Biochemist: The target is a bacterial lipocalin-like domain-containing protein: MKKLSALILALSAAMLVSCGGKGDNPTPANDDAASWKLGDYSYVKGGSSQSSQTNDGKTITAIVVSTTGDGGNYGAFSGSAVTITFYSNLGEGTYTLGTTETMVSNPASKIMNIDCTIGTAVNTGAVLYDSPSGGTAEVTKDSNGKFHVSVTTPVTLTKKISTGGGIPAAKDSYQFTLKNAN

The starting minibinder is: EEEERRRRRRRRREELEEELEELFRELQDYAAFGPSSDDGGGPEEIIKKIFQVIFDIIELYEQEKEQ

Predicted starting complex, target first:
Amino acid sequence: MKKLSALILALSAAMLVSCGGKGDNPTPANDDAASWKLGDYSYVKGGSSQSSQTNDGKTITAIVVSTTGDGGNYGAFSGSAVTITFYSNLGEGTYTLGTTETMVSNPASKIMNIDCTIGTAVNTGAVLYDSPSGGTAEVTKDSNGKFHVSVTTPVTLTKKISTGGGIPAAKDSYQFTLKNAN
Amino acid sequence: EEEERRRRRRRRREELEEELEELFRELQDYAAFGPSSDDGGGPEEIIKKIFQVIFDIIELYEQEKEQ
């Protein structure tokens, strides 16, 4: 029927357009693709994972978005990913950003944890920035039941974990925004 | 006796929180490379462990509230 044919065509066209992107219309931050900014560094989603688990009436959803790398003029900052954790049984709406400890100790509250990691696919150093208390994220749910997360008003993320000696030029904190993580 | 039991619960909760931080570090390693592997597994196994640890910590908080 027309619905099924349109769905198959849309998926095919999306893949072909992505593969055949003619270069005169590159794919920075369009509405379909997740994107995020950490300080002066801007990233576009290359891959994502969204999964959930329910226990005793509480459902936790984790969203991980990562960049495929930008062809990388950012050097040691070329790779990045965002990890989002929240109680999705609480539904859509405005969530307050908090640490993992705050989220876990308050499972009846709309509290979300966000981490943003930077590093390179081939280097030995990475740095993870974590959401402190404060700031907000917006959660929506699409017609397929998938959650979408955005942080439109910039929030400060603070360095929490360094791997492999970290990245020498990395600052202790950065301003963060996020568009359409799914 | 009850004080000792509260101290054990607090220590266990702290241990689980340390485990949770380590799991997020492991997830960081996956995230820094992105979906670079062709096995398609991604970070799913790490995320399942993260879920389990979070639920275990919540259960400890619920046990404390039963007092």

Structural biologist: Every structure and binding outcome here is computed, and none is measured.

Biochemist: How would you describe the impact of Ala32 to Ile on binding?

Structural biologist: Positive, the prediction says. Ala32, in the binder's first helix, only grazes the target's Thr117. Isoleucine rests against Gly79, Ser80, Thr117, Gly119 and Thr120, probably filling the room these small residues leave. This variant becomes the parent.

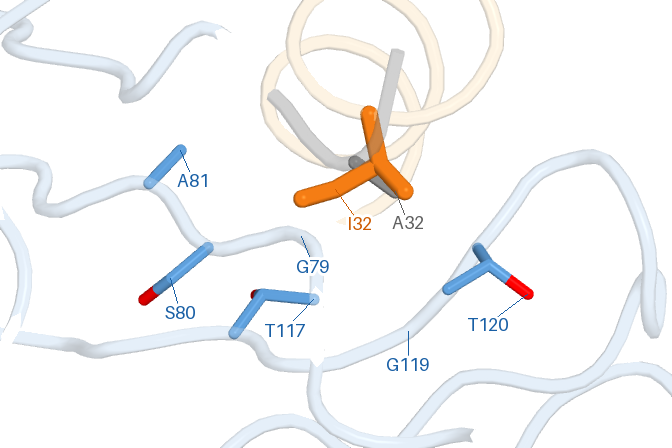
Ala32 to Ile beside target Gly79, Ser80, Thr117 and Gly119, with the old side chain gray, the new one orange and target residues blue. In every panel, a dashed line is a polar contact in that particular model; the description keeps to bonds found in a majority of the models.

Biochemist: After Glu17 to Leu and Ala31 to Leu, how well does it bind?

Structural biologist: Probably better than before. In the first helix, Leu17 replaces a likely repulsion from the target's Glu101 with packing against it. Leu31 settles onto target Val64 and Ala81, where alanine made only glancing contact. Either could explain the gain, and both carry forward.

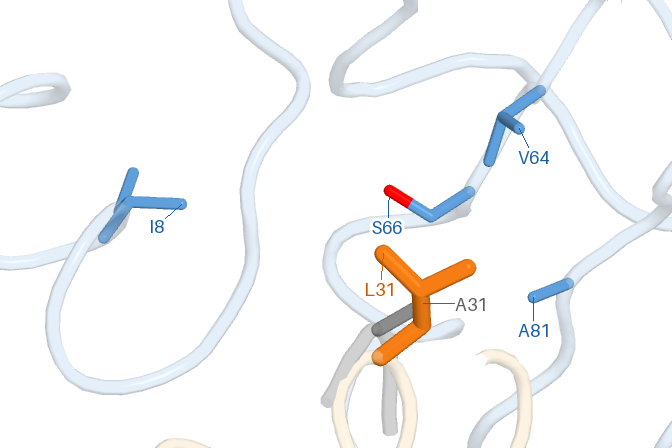
Ala31 to Leu near target Val64, Ser66 and Ala81.

Biochemist: What would you expect from Arg25 to Phe with Phe51 to His?

Structural biologist: Much weaker predicted binding, with no reliable placement on the target. In the parent, Arg25 lies against target Ile161, while Phe51, in the second helix, covers target Ser51 to Gln53 and Ile60 to Ala62. This variant cannot separate the two mutations.

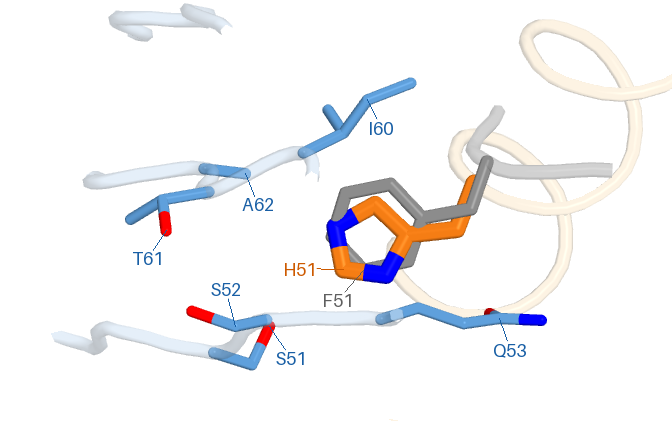
Phe51 to His near target Ser51, Gln53, Ile60 and Ala62.

Biochemist: Where does a variant with Leu20 to Phe, Leu31 to Phe and Phe33 to Met land?

Structural biologist: Far below the parent, and the model cannot place it confidently. In the parent's first helix, Leu20 skims target Thr100 and Val104, Leu31 fits against Val64 and Ala81, and Phe33 spreads over the region around Ala121 and Thr124. The added rings might crowd the interface, or methionine might cover less surface.

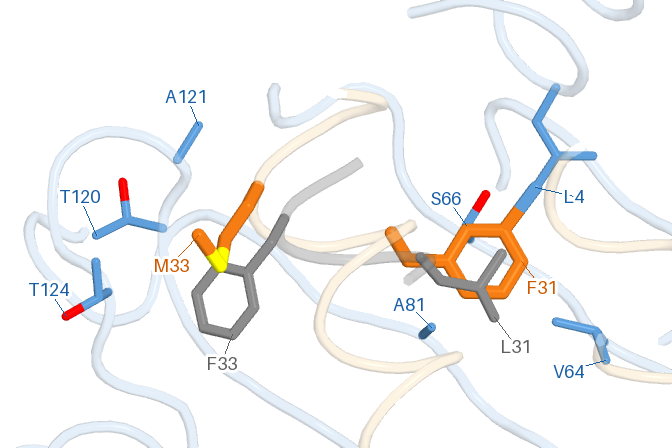
Phe33 to Met and Leu31 to Phe near target Val64, Ala81, Ala121 and Thr124.

Biochemist: Does Phe51 to His alone make the binder stick better?

Structural biologist: No, predicted binding is far worse, again without a dependable pose. This mutation could account for the earlier loss by itself. Histidine is smaller and more polar, which probably suits the patch around target Ile60 and Ala62 poorly.

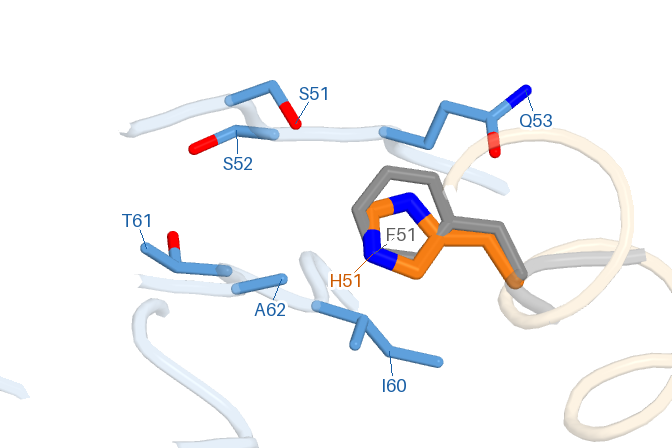
Phe51 to His with target Ser51 to Gln53 and Ile60 to Ala62.

Biochemist: I need something at least as good as the parent. Does Arg25 to Phe with Gln28 to His clear that bar?

Structural biologist: Yes, it roughly matches it in the prediction. Phe25 keeps target Ile161 and adds Thr163. His28, also in the first helix, preserves glutamine's hydrogen bonds to target Thr83 and Thr117 and extends to Val82, Asp115 and Cys116. Lost packing at binder Leu27 and Phe33 may offset this. The parent stays.

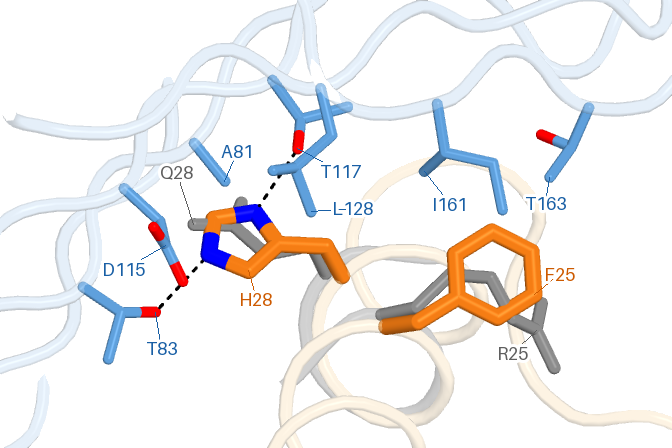
Gln28 to His and Arg25 to Phe near target Thr83, Thr117, Ile161 and Thr163.

Biochemist: How do Gln52 to Asn and Glu62 to Lys affect binding?

Structural biologist: Negligibly, most likely. In the second helix, Asn52 turns a faint contact with target Gln53 into a hydrogen bond. Lys62 trades a salt bridge to target Lys58 for one to Asp56, which had been uncomfortably near the glutamate. Either charge seems to find a partner. Neither mutation is kept.

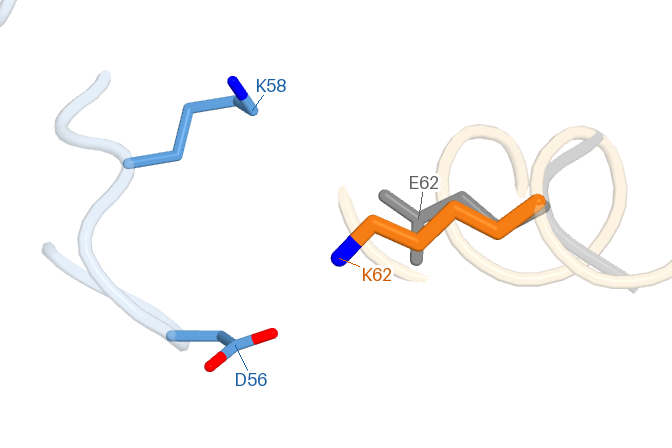
Glu62 to Lys near target Asp56 and Lys58.

Biochemist: How well does it bind after Pro35 to Gly?

Structural biologist: Probably about as well as before. Neither residue steadily touches the target from this binder loop, and glycine's flexibility brings no evident benefit. Proline stays.

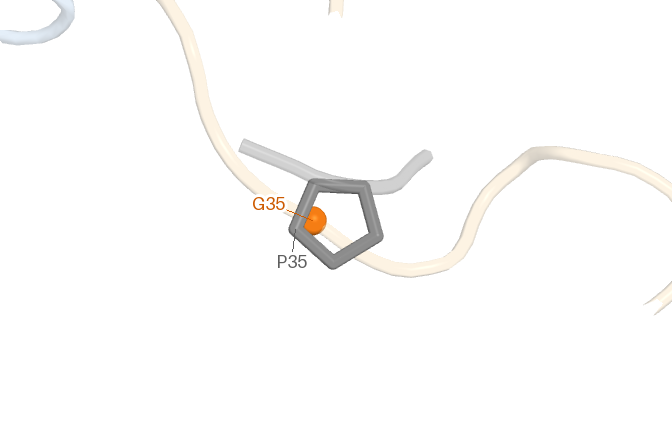
Pro35 to Gly, with no target residue close enough to draw.

Biochemist: What should Glu18 to Lys, Ser36 to Pro and Phe51 to His do to binding?

Structural biologist: Probably weaken it. Binder positions 18 and 36 make no lasting contact before or after. His51 holds on to target Ser52, Gln53 and Ile60 but loses Ser51, Thr61 and Ala62, making it the likely cause. The contacts don't explain why the drop is milder than with His51 alone.

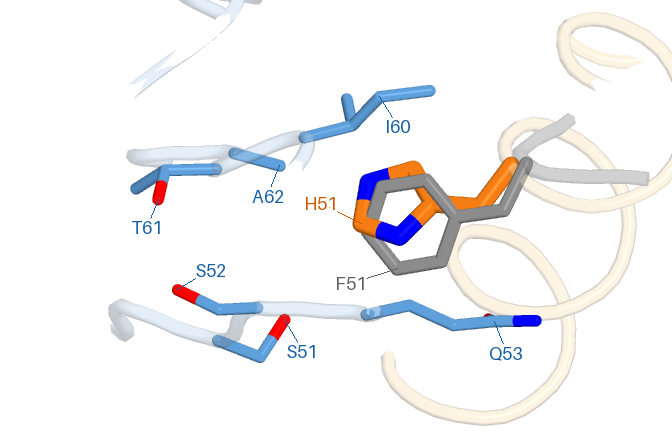
Phe51 to His beside target Ser52, Gln53, Ile60 and Ala62.

Biochemist: Where does Glu21 to Arg with Phe51 to Val land?

Structural biologist: Far below the parent in predicted binding. Arg21, in the first helix, gives up glutamate's hydrogen bond to target Thr100 and salt bridge to Lys160. Val51 reaches only target Gln53 and Ile60, suggesting that a nonpolar residue here also needs size. Both mutations could contribute.

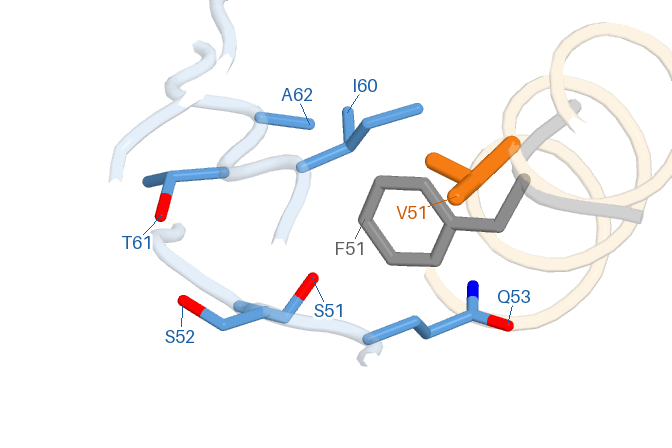
Phe51 to Val near target Ser51, Gln53, Ile60 and Ala62.

Biochemist: Do Ile32 to Trp, Tyr61 to Gln and Glu62 to Ala make it stick better?

Structural biologist: No, the model makes binding much worse. Trp32 gains target Ile118 and Ala126 but loses Thr120. In the second helix, Gln61 swaps tyrosine's packing on target Ser105 for a hydrogen bond to the Val104 backbone, and Ala62 forfeits the bridge to Lys58. Binder Glu21 and Phe24 also lose contacts, so tryptophan's bulk might shift the first helix, but no mutation can be singled out.

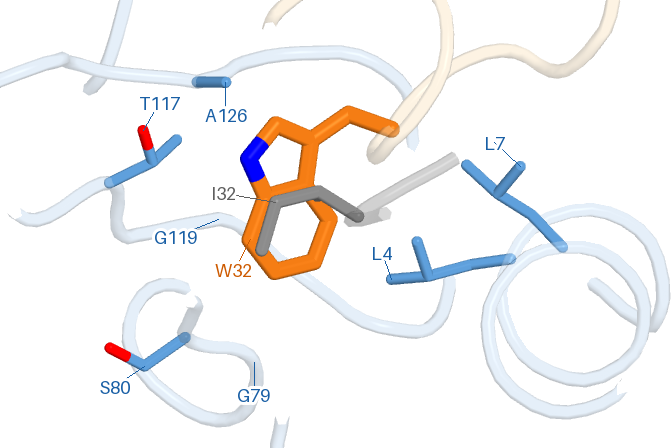
Ile32 to Trp near target Gly79, Thr117, Gly119 and Ala126.

Biochemist: Is Ser36 to Pro alone at least as good as the parent?

Structural biologist: Yes, it is predicted to match it. This loop position has no steady contact either way, so proline probably didn't cause the earlier drop. The parent is unchanged.

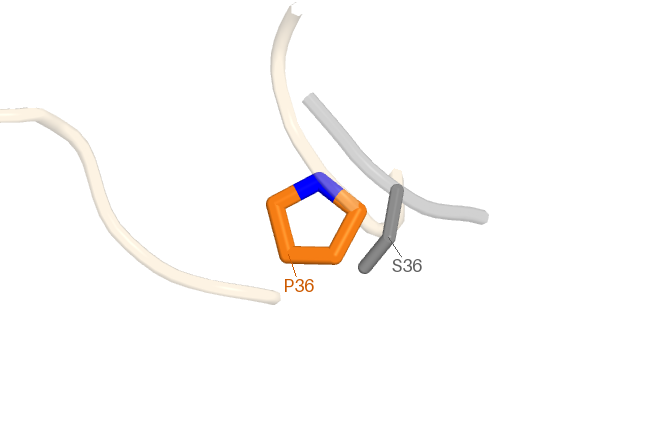
Ser36 to Pro, with no target residue near enough to show.

Biochemist: What is the impact of Phe51 to Asp?

Structural biologist: Strongly negative, most likely, and no convincing pose emerges. Aspartate removes the ring and would put a charge against target Ile60 and Ala62, where shedding water is probably costly.

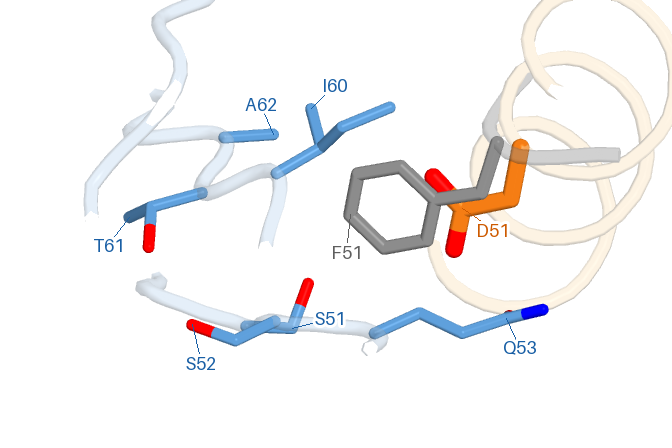
Phe51 to Asp, laid onto the parent's pose, near target Gln53, Ile60 and Ala62.

Biochemist: After Arg25 to His and Lys48 to Arg, how well does it bind?

Structural biologist: Probably much as before. His25 keeps target Ile161 and adds a hydrogen bond to Thr163. Arg48, in the second helix, only brushes target Gln53, as lysine did. Position 25 seems tolerant, and neither mutation carries forward.

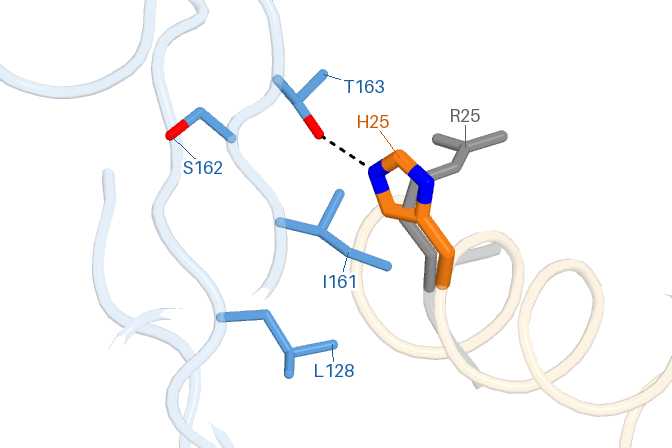
Arg25 to His near target Ile161 and Thr163.

Biochemist: What would you expect Glu14 to Asp, Gln28 to His and Lys65 to Arg to do to binding?

Structural biologist: Probably strengthen it. Position 14, in the first helix, still makes no steady contact. His28 again broadens the packing while keeping its hydrogen bonds to target Thr83 and Thr117. Near the second helix's end, Arg65 hydrogen-bonds to the target's Ser105 backbone, where lysine had no stable partner, and binder Tyr61 gains target Val104. His28 brought no net gain alongside Phe25, so the credit remains uncertain. All three are kept.

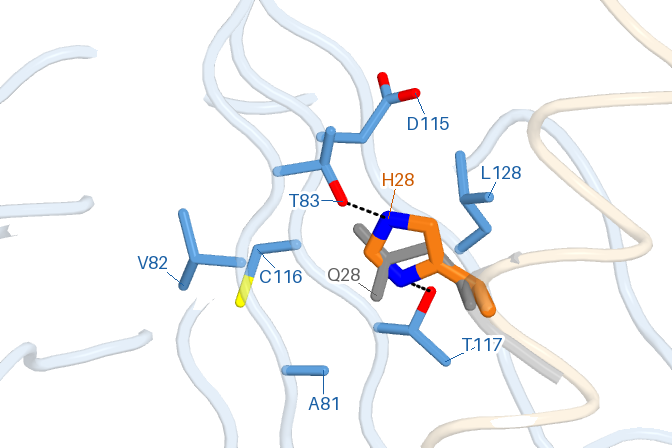
Gln28 to His near target Thr83, Asp115, Thr117 and Leu128.

Biochemist: Which design is best overall?

Structural biologist: That last variant, which has a confident modelled interface and is predicted to bind far better than the start: EEEERRRRRRRRRDELLEELEELFRELHDYLIFGPSSDDGGGPEEIIKKIFQVIFDIIELYEQEREQ

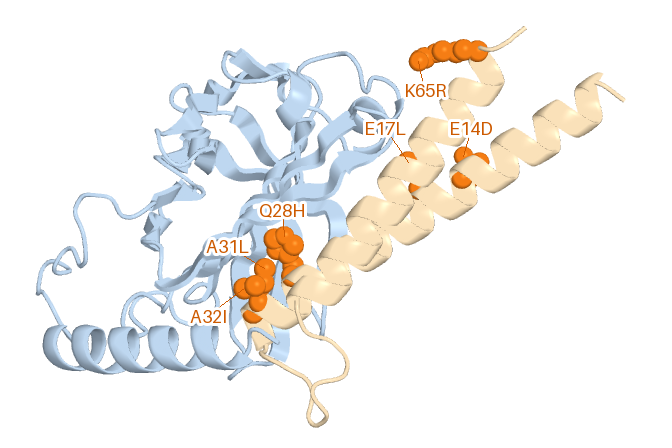
The final complex, with the target pale blue, the binder pale orange and side chains that differ from the start as orange spheres.

Biochemist: So what does this target want from a binder?

Structural biologist: The predictions favor broad nonpolar packing from both helices. On the second, keep Phe51 over target Ile60 and Ala62, supported by Ile54, Phe55, Ile58 and Tyr61. On the first, they favor isoleucine at 32, by target Gly79 and Gly119, with Leu17, Phe24, Leu31 and Phe33 extending the contact.

Polar residues appear useful where they have partners: His28 with target Thr83 and Thr117, Glu21 by target Lys160, and Arg65 with the target's Ser105 backbone. Binder positions 25, 35 and 36 look forgiving.

Above all, the predictions argue against smaller, polar or charged replacements for Phe51. Be wary too of large rings at 31 or 32 and a positive charge at 21, though those appear only alongside other mutations.